The target is an antibiotic biosynthesis monooxygenase from Oceanidesulfovibrio, or possibly one domain of it: MVMSDDAVIVLAMLTFKNGLPREVRDFLPELVAKTRAEAGCIRYVPHLPSENDSKLYFHEEWENATALEKHAASEHLKKFRELAAPHLVDGKSDVTLWRAIA

The starting design is an 88-residue minibinder: SAFDKLSDEEKEKGRAKEDLENSFFFVKVFLTMAGRTSNIEKKIAYLKRAVEILKYIIKNFSDKDVRKKASEILEMAEKKLKEAEAQQ

Predicted starting complex, target first:
């Protein structure tokens, strides 16, 4: 698929104090399903490392910045953040903006 | 959930931290998109959105380092916005 000039790529890493909490793991299917149903969601894929569950890594692609902004305000992302936040190292997530080079 | 066991004060502090981080992230998104586009109308719209968020940060957060950072970015964003509007 060819990404337009308006497209926004986000890579988000969450690191957990004691591995992926069950309450977060159990909510992931709902988070993913609702996020992928949002207008402008091109890609939304959470990953775990191959050999542990200490980090959760999201590869996200959005048609434009407005779509990403609406996602950031969504009830399902709010719920996810509430579930995840108490378990995060330093209460932090690493959310960065990217561009494709090929 | 572990979140539900937090006090109201802890929940409020967490929400404020998240709001600030989210706000600065979107300032970066809109300033980045303004720098990428060759479309002057889109550039102006992106700059206006960044300015709105920066003003929101300054109005709603009292931390001096936060306000200083947001004010410095706002000054730069407003200069770019004026330059873009002059090209219209």
């Amino acid at each position: 698929m060819v990404m337009s000039d308006d497209a926004v790529i986000v890579l988000a890493m969450l690191t957990f104090k004691n591995g992926l909490p069950r309450e977060v793991r159990d909510f992931l299917p709902e988070l993913v399903a609702k996020t992928r149903a949002e207008a402008g969601c091109i890609r939304y894929v959470p990953h775990l490392p191959s050999e542990n569950d200490s980090k959760l890594y999201f590869h996200e692609e959005w048609e434009n910045a407005t779509a990403l902004e609406k996602h950031a305000a969504s009830e399902h992302l709010k719920k996810f953040r509430e579930l995840a936040a108490p378990h995060l190292v330093d209460g932090k997530s690493d959310v960065t903006l990217w561009r494709a080079i090929a | 959930s572990a979140f539900d066991k937090l006090s109201d004060e802890e929940k409020e502090k967490g929400r404020a931290k998240e709001d600030l981080e989210n706000s600065f992230f979107f300032v970066k998104v809109f300033l980045t998109m303004a720098g990428r586009t060759s479309n002057i109308e889109k550039k102006i719209a992106y700059l206006k959105r960044a300015v709105e968020i920066l003003k929101y940060i300054i109005k709603n957060f009292s931390d001096k380092d936060v306000r200083k950072k947001a004010s410095e970015i706002l000054e730069m964003a407003e200069k770019k916005l004026k330059e873009a509007e002059a090209q219209q």

The site spans helices, strands and loops of the target. Nonpolar side chains, including Val8, Leu68, Val95 and Leu97, lie among charged ones such as Asp6, Glu69, Arg81 and Glu82. The binder lays its first helix across this surface, with further contacts from its N-terminal loop and second helix. All structures here are predicted, and every statement about binding is calculated from them, not measured. Each mutant is made from the working design, the best so far, and compared with it.

The first mutant changes Ser1 to Asn, Phe3 to Trp and Arg36 to Tyr. Predicted affinity falls sharply. The new side chains all find partners on the target: Asn1 meets Leu83, Trp3 adds a hydrogen bond to Glu82, and Tyr36 rests against Arg99. The binder's Lys17 loses its hydrogen bond to the backbone of target Gly91, but the contacts hardly explain so large a drop.

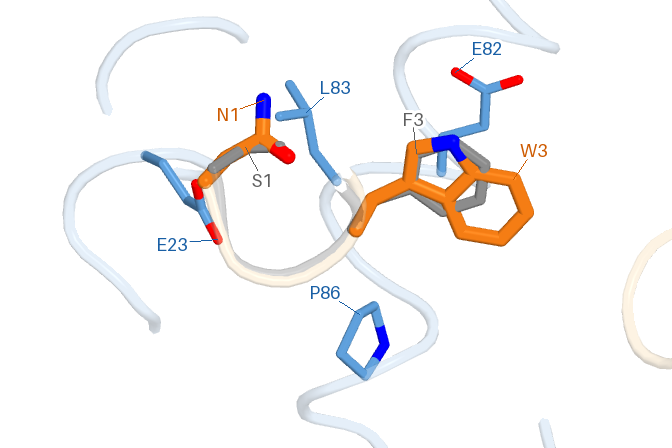
Phe3 to Trp and Ser1 to Asn near target Glu23, Glu82, Leu83 and Pro86, with old side chains gray, new ones orange and target residues blue. In every panel, a dashed line is a polar contact in that particular model; the discussion ignores those that don't recur across predictions.

With Glu18 to Ala, Phe25 to Tyr and Phe30 to Leu, the modelled interface deteriorates badly. Ala18 cannot replace the salt bridge to target Arg81, and Leu30 gives up the ring's contacts with target Ala65 and Glu69. Tyr25 keeps the target's Val95 but leaves Leu68 and Thr96. Any of these losses could contribute.

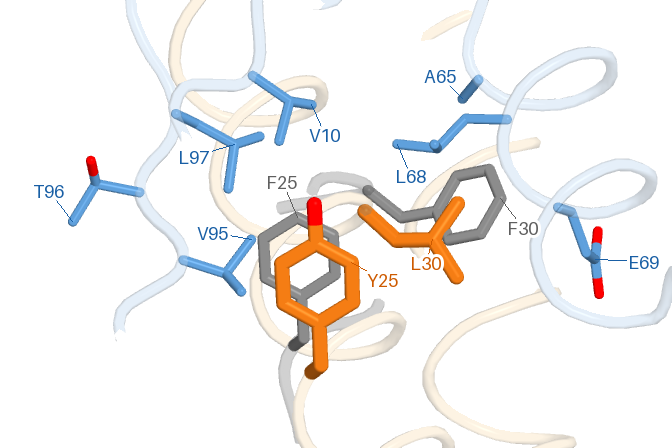
Phe25 to Tyr and Phe30 to Leu, with target residues including Ala65, Leu68, Glu69 and Val95.

Combining Glu18 to Gln, Asn22 to Arg and Arg36 to Trp is predicted to destabilize the complex greatly. Gln18 still lies against target Arg81 but has no charge to pair with it. Arg22 only grazes target Ala72, while Trp36 settles against target Arg99. The lost salt bridge is a possible cause, though it is not tested alone.

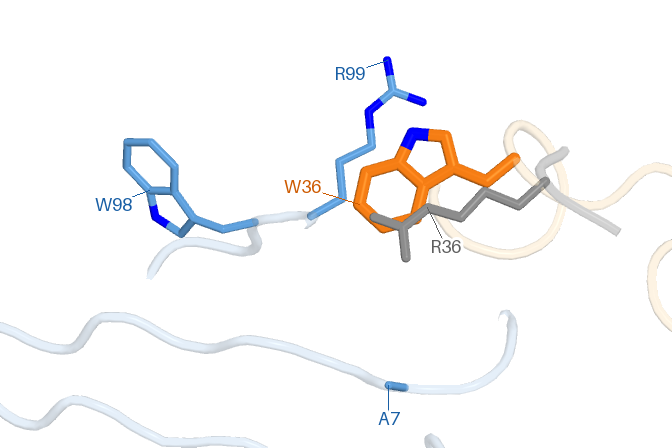
Arg36 to Trp beside target Ala7, Trp98 and Arg99.

On changing Ser1 to Arg alone, predicted affinity decreases. Neither side chain does more than brush the target, but the backbone hydrogen bond from binder Ala2 to target Glu23 disappears, as does the Lys17 bond. The long, charged residue may unsettle the N-terminal loop.

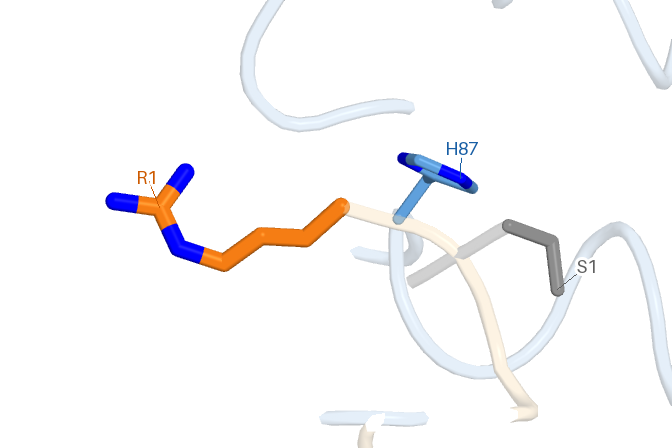
Ser1 to Arg near target His87, with the old binder overlaid on the new pose.

The next mutant carries Ser1 to His, Phe25 to Met and Met33 to Val, and predicted affinity falls steeply. The binder's loop lets go of target Glu23, Glu82 and Pro86. Met25 retains only target Val95, and the shorter Val33 trades target Asp6 and Val8 for Ala65. Contacts thus thin at both ends of the interface and in its middle.

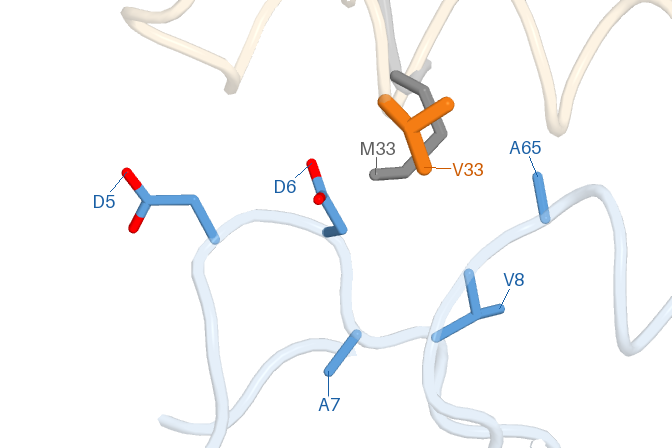
Met33 to Val among target Asp5, Asp6, Ala7, Val8 and Ala65.

The single edit Arg49 to Phe is predicted to destabilize the complex severely. Arginine reaches from the second helix to form a salt bridge with target Glu69, whereas phenylalanine makes no lasting contact. No other contact changes, which suggests that this carboxylate needs a polar partner from position 49.

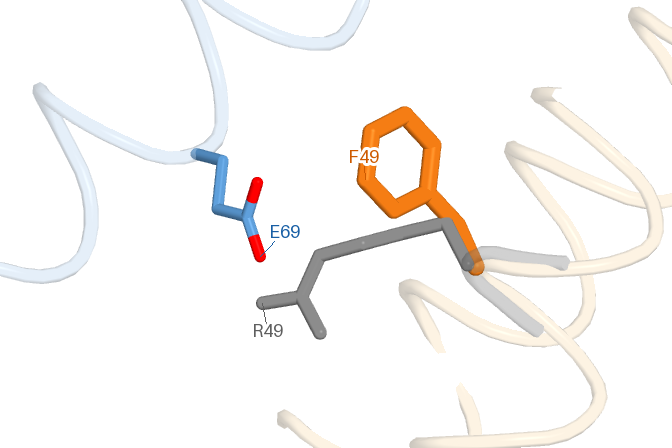
Arg49 to Phe opposite target Glu69.

After Ala2 to His, Phe3 to His and Arg36 to Met, the modelled interface deteriorates markedly. None of the new residues stays in touch with the target, and the Lys17 bond is lost. Arg36 had only skimmed the surface, so the loop's release of target Glu23, Glu82 and Pro86 seems the likelier cause.

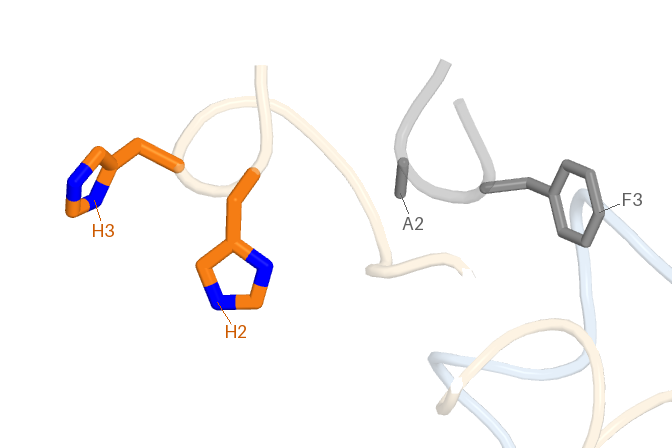
Ala2 to His and Phe3 to His, with the old binder overlaid on the new pose and no target residue near enough to draw.

Ser1 to Ala, Phe25 to Glu and Phe26 to Leu together bring a large decrease in predicted affinity. Glu25 gains a salt bridge to target Arg81, but both it and Leu26 lose target Leu68, and Glu25 also leaves target Thr96. Ala1 sits much as serine did. Bringing a carboxylate beside nonpolar surface may cost more than the new ion pair returns.

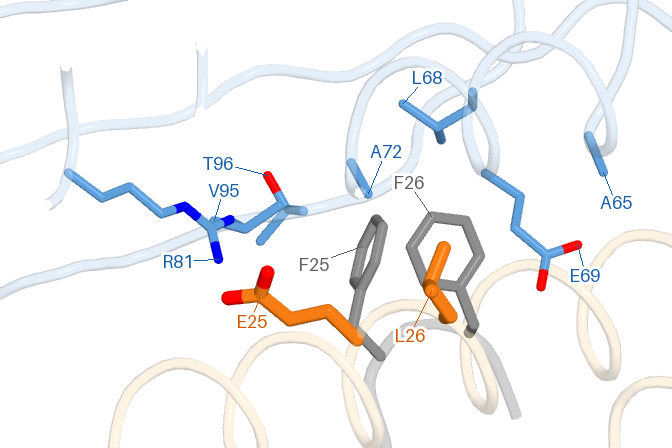
Phe25 to Glu and Phe26 to Leu, with target residues including Leu68, Glu69, Arg81 and Val95.

When Phe25 to Met is made on its own, predicted affinity falls. The ring spanned the target's Leu68, Val95 and Thr96, while methionine holds only Val95, and the Lys17 bond goes too. Since methionine is also hydrophobic, the broad, rigid shape of phenylalanine appears to matter.

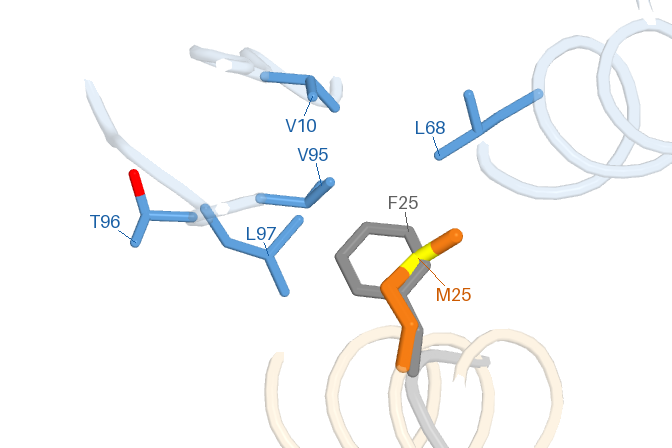
Phe25 to Met beside target Val10, Leu68, Val95, Thr96 and Leu97.

A mutant with Phe26 to Ala, Lys28 to Asp and Arg49 to Lys shows a steep decrease in predicted affinity. Lys49 preserves the salt bridge to target Glu69, and position 28 remains peripheral. Ala26 no longer reaches target Leu68 or Ala72, and the Ala2 and Lys17 hydrogen bonds break. Binder Asn22 gains bonds to target Arg81 and the Ala72 backbone, apparently too little to compensate.

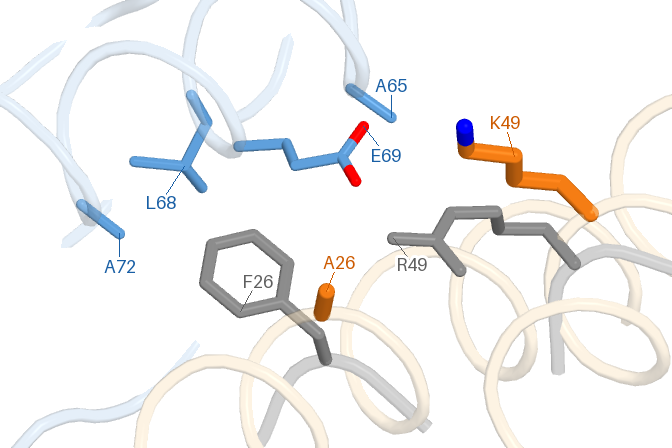
Phe26 to Ala and Arg49 to Lys, with target Ala65, Leu68, Glu69 and Ala72.

Changing only Phe3 to Met is predicted to destabilize the complex. The ring lay against target Glu82, but methionine finds no stable contact, and the Ala2 and Lys17 bonds are again absent. Phenylalanine probably helps seat the whole loop.

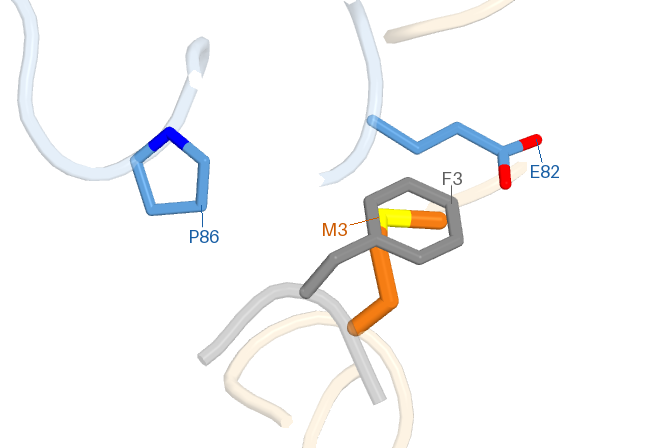
Phe3 to Met near target Glu82 and Pro86.

Asn22 to Gln leaves predicted affinity essentially unchanged. Both amides just skirt target Ala72 and Arg81, so the extra methylene adds no firm contact. The working design keeps asparagine.

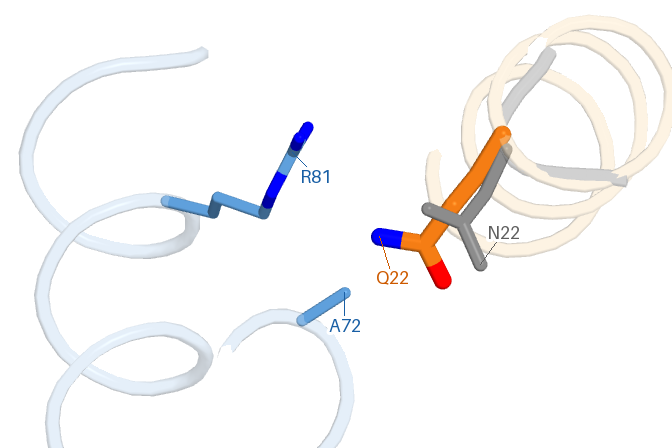
Asn22 to Gln beside target Ala72 and Arg81.

With Ala2 to Met, Phe3 to Lys and Arg49 to His, predicted affinity decreases. The edited loop residues lose the target, and the Lys17 bond breaks. His49 stays against target Glu69, with a hydrogen bond replacing the salt bridge. That polar contact may explain why the drop is milder than with Phe49, although the loop edits cloud the comparison.

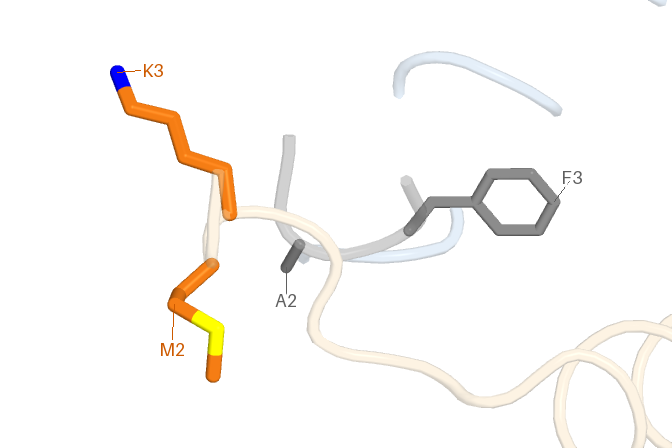
Ala2 to Met and Phe3 to Lys, with the old binder overlaid on the new pose and no target residue within drawing range.

For Gly14 to Val, predicted affinity rises. Glycine made no lasting contact, and valine lightly touches target Ala85. Nearby, binder Phe3 gains target Pro86, and binder Arg15 forms a salt bridge with target Glu82. Valine may fill a small gap and steady a helix that glycine leaves flexible. This mutant becomes the working design.

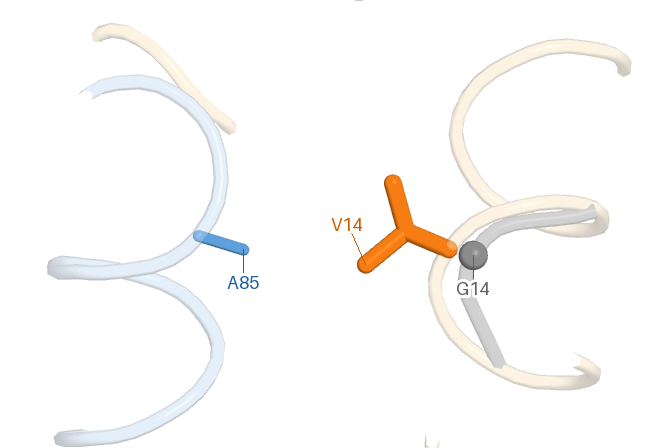
Gly14 to Val beside target Ala85.

Adding Glu18 to Phe, Phe26 to Leu and Phe30 to Tyr, the modelled interface improves. Phe18 gives up the salt bridge but lies against target Arg81, as aromatic rings often do with arginine. Tyr30 keeps target Ala65 and Glu69 and adds a hydrogen bond to the latter, while Leu26 touches only Glu69. Elsewhere, binder Val14 closes on target Ala85, Phe25 exchanges target Leu68 for Leu97, and Val29 takes over target Val8 from Met33. Phe3 loses target Pro86. No edit can be credited alone, but the result shows that neither Glu18 nor Phe26 is indispensable. All three edits join the working design.

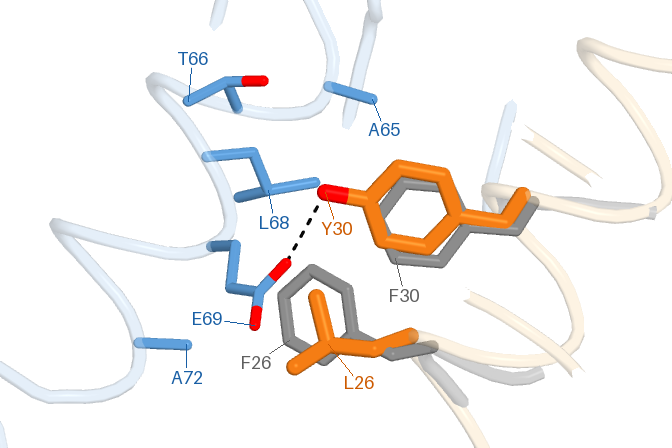
Phe26 to Leu and Phe30 to Tyr, with target Ala65, Thr66, Leu68, Glu69 and Ala72.

Arg15 to Lys makes no appreciable difference to predicted affinity. Lysine loses the salt bridge to target Glu82 and, like arginine, sits near the positive charge of target Lys78. Binder Met33 regains target Val8 from Val29. The ion pair seems to contribute little here, and the working design keeps arginine.

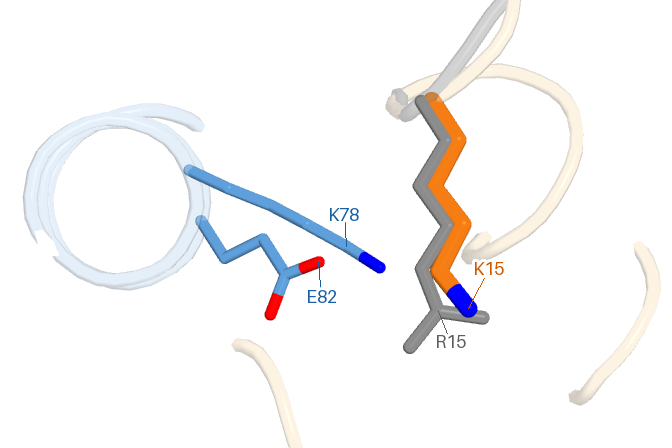
Arg15 to Lys near target Lys78 and Glu82.

The best design carries Gly14 to Val, Glu18 to Phe, Phe26 to Leu and Phe30 to Tyr, and its predicted affinity is far above the starting design's: SAFDKLSDEEKEKVRAKFDLENSFFLVKVYLTMAGRTSNIEKKIAYLKRAVEILKYIIKNFSDKDVRKKASEILEMAEKKLKEAEAQQ

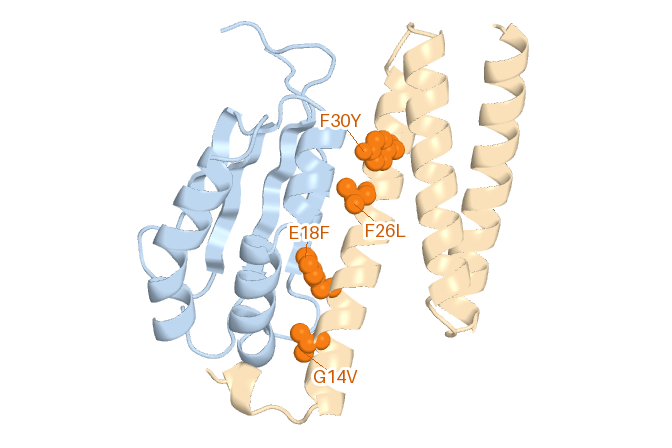
The final complex, with the target pale blue, the binder pale orange and the side chains that differ from the start as orange spheres.

Against this target, the predictions favor a nonpolar helix face bordered by polar partners. Binder position 25 does best with phenylalanine, which in the final, confidently modelled interface covers target Val10, Val95, Thr96 and Leu97, while Val29 meets target Val8, Leu68 and Leu97. Target Glu69 is well served by arginine at 49 and by tyrosine at 30, a position where leucine loses contact. Valine at 14 suits target Ala85. Phenylalanine at 18 and leucine at 26 are supported only in combination with Tyr30. Binder Glu21 and Lys42 pair with target Arg81 and Asp6, though neither is tested, and the Lys17 hydrogen bond is absent from the final design.

The predictions also favor leaving Ser1, Ala2 and Phe3 intact, so that the loop stays against target Glu23, Glu82 and Pro86. Positions 15 and 22 tolerate conservative edits. They disfavor a nonpolar ring at 49, a flexible replacement at 3 or 25, and arginine at 1. A new salt bridge or hydrogen bond is no assurance of a better predicted interface, especially when it comes with the loss of nonpolar contact.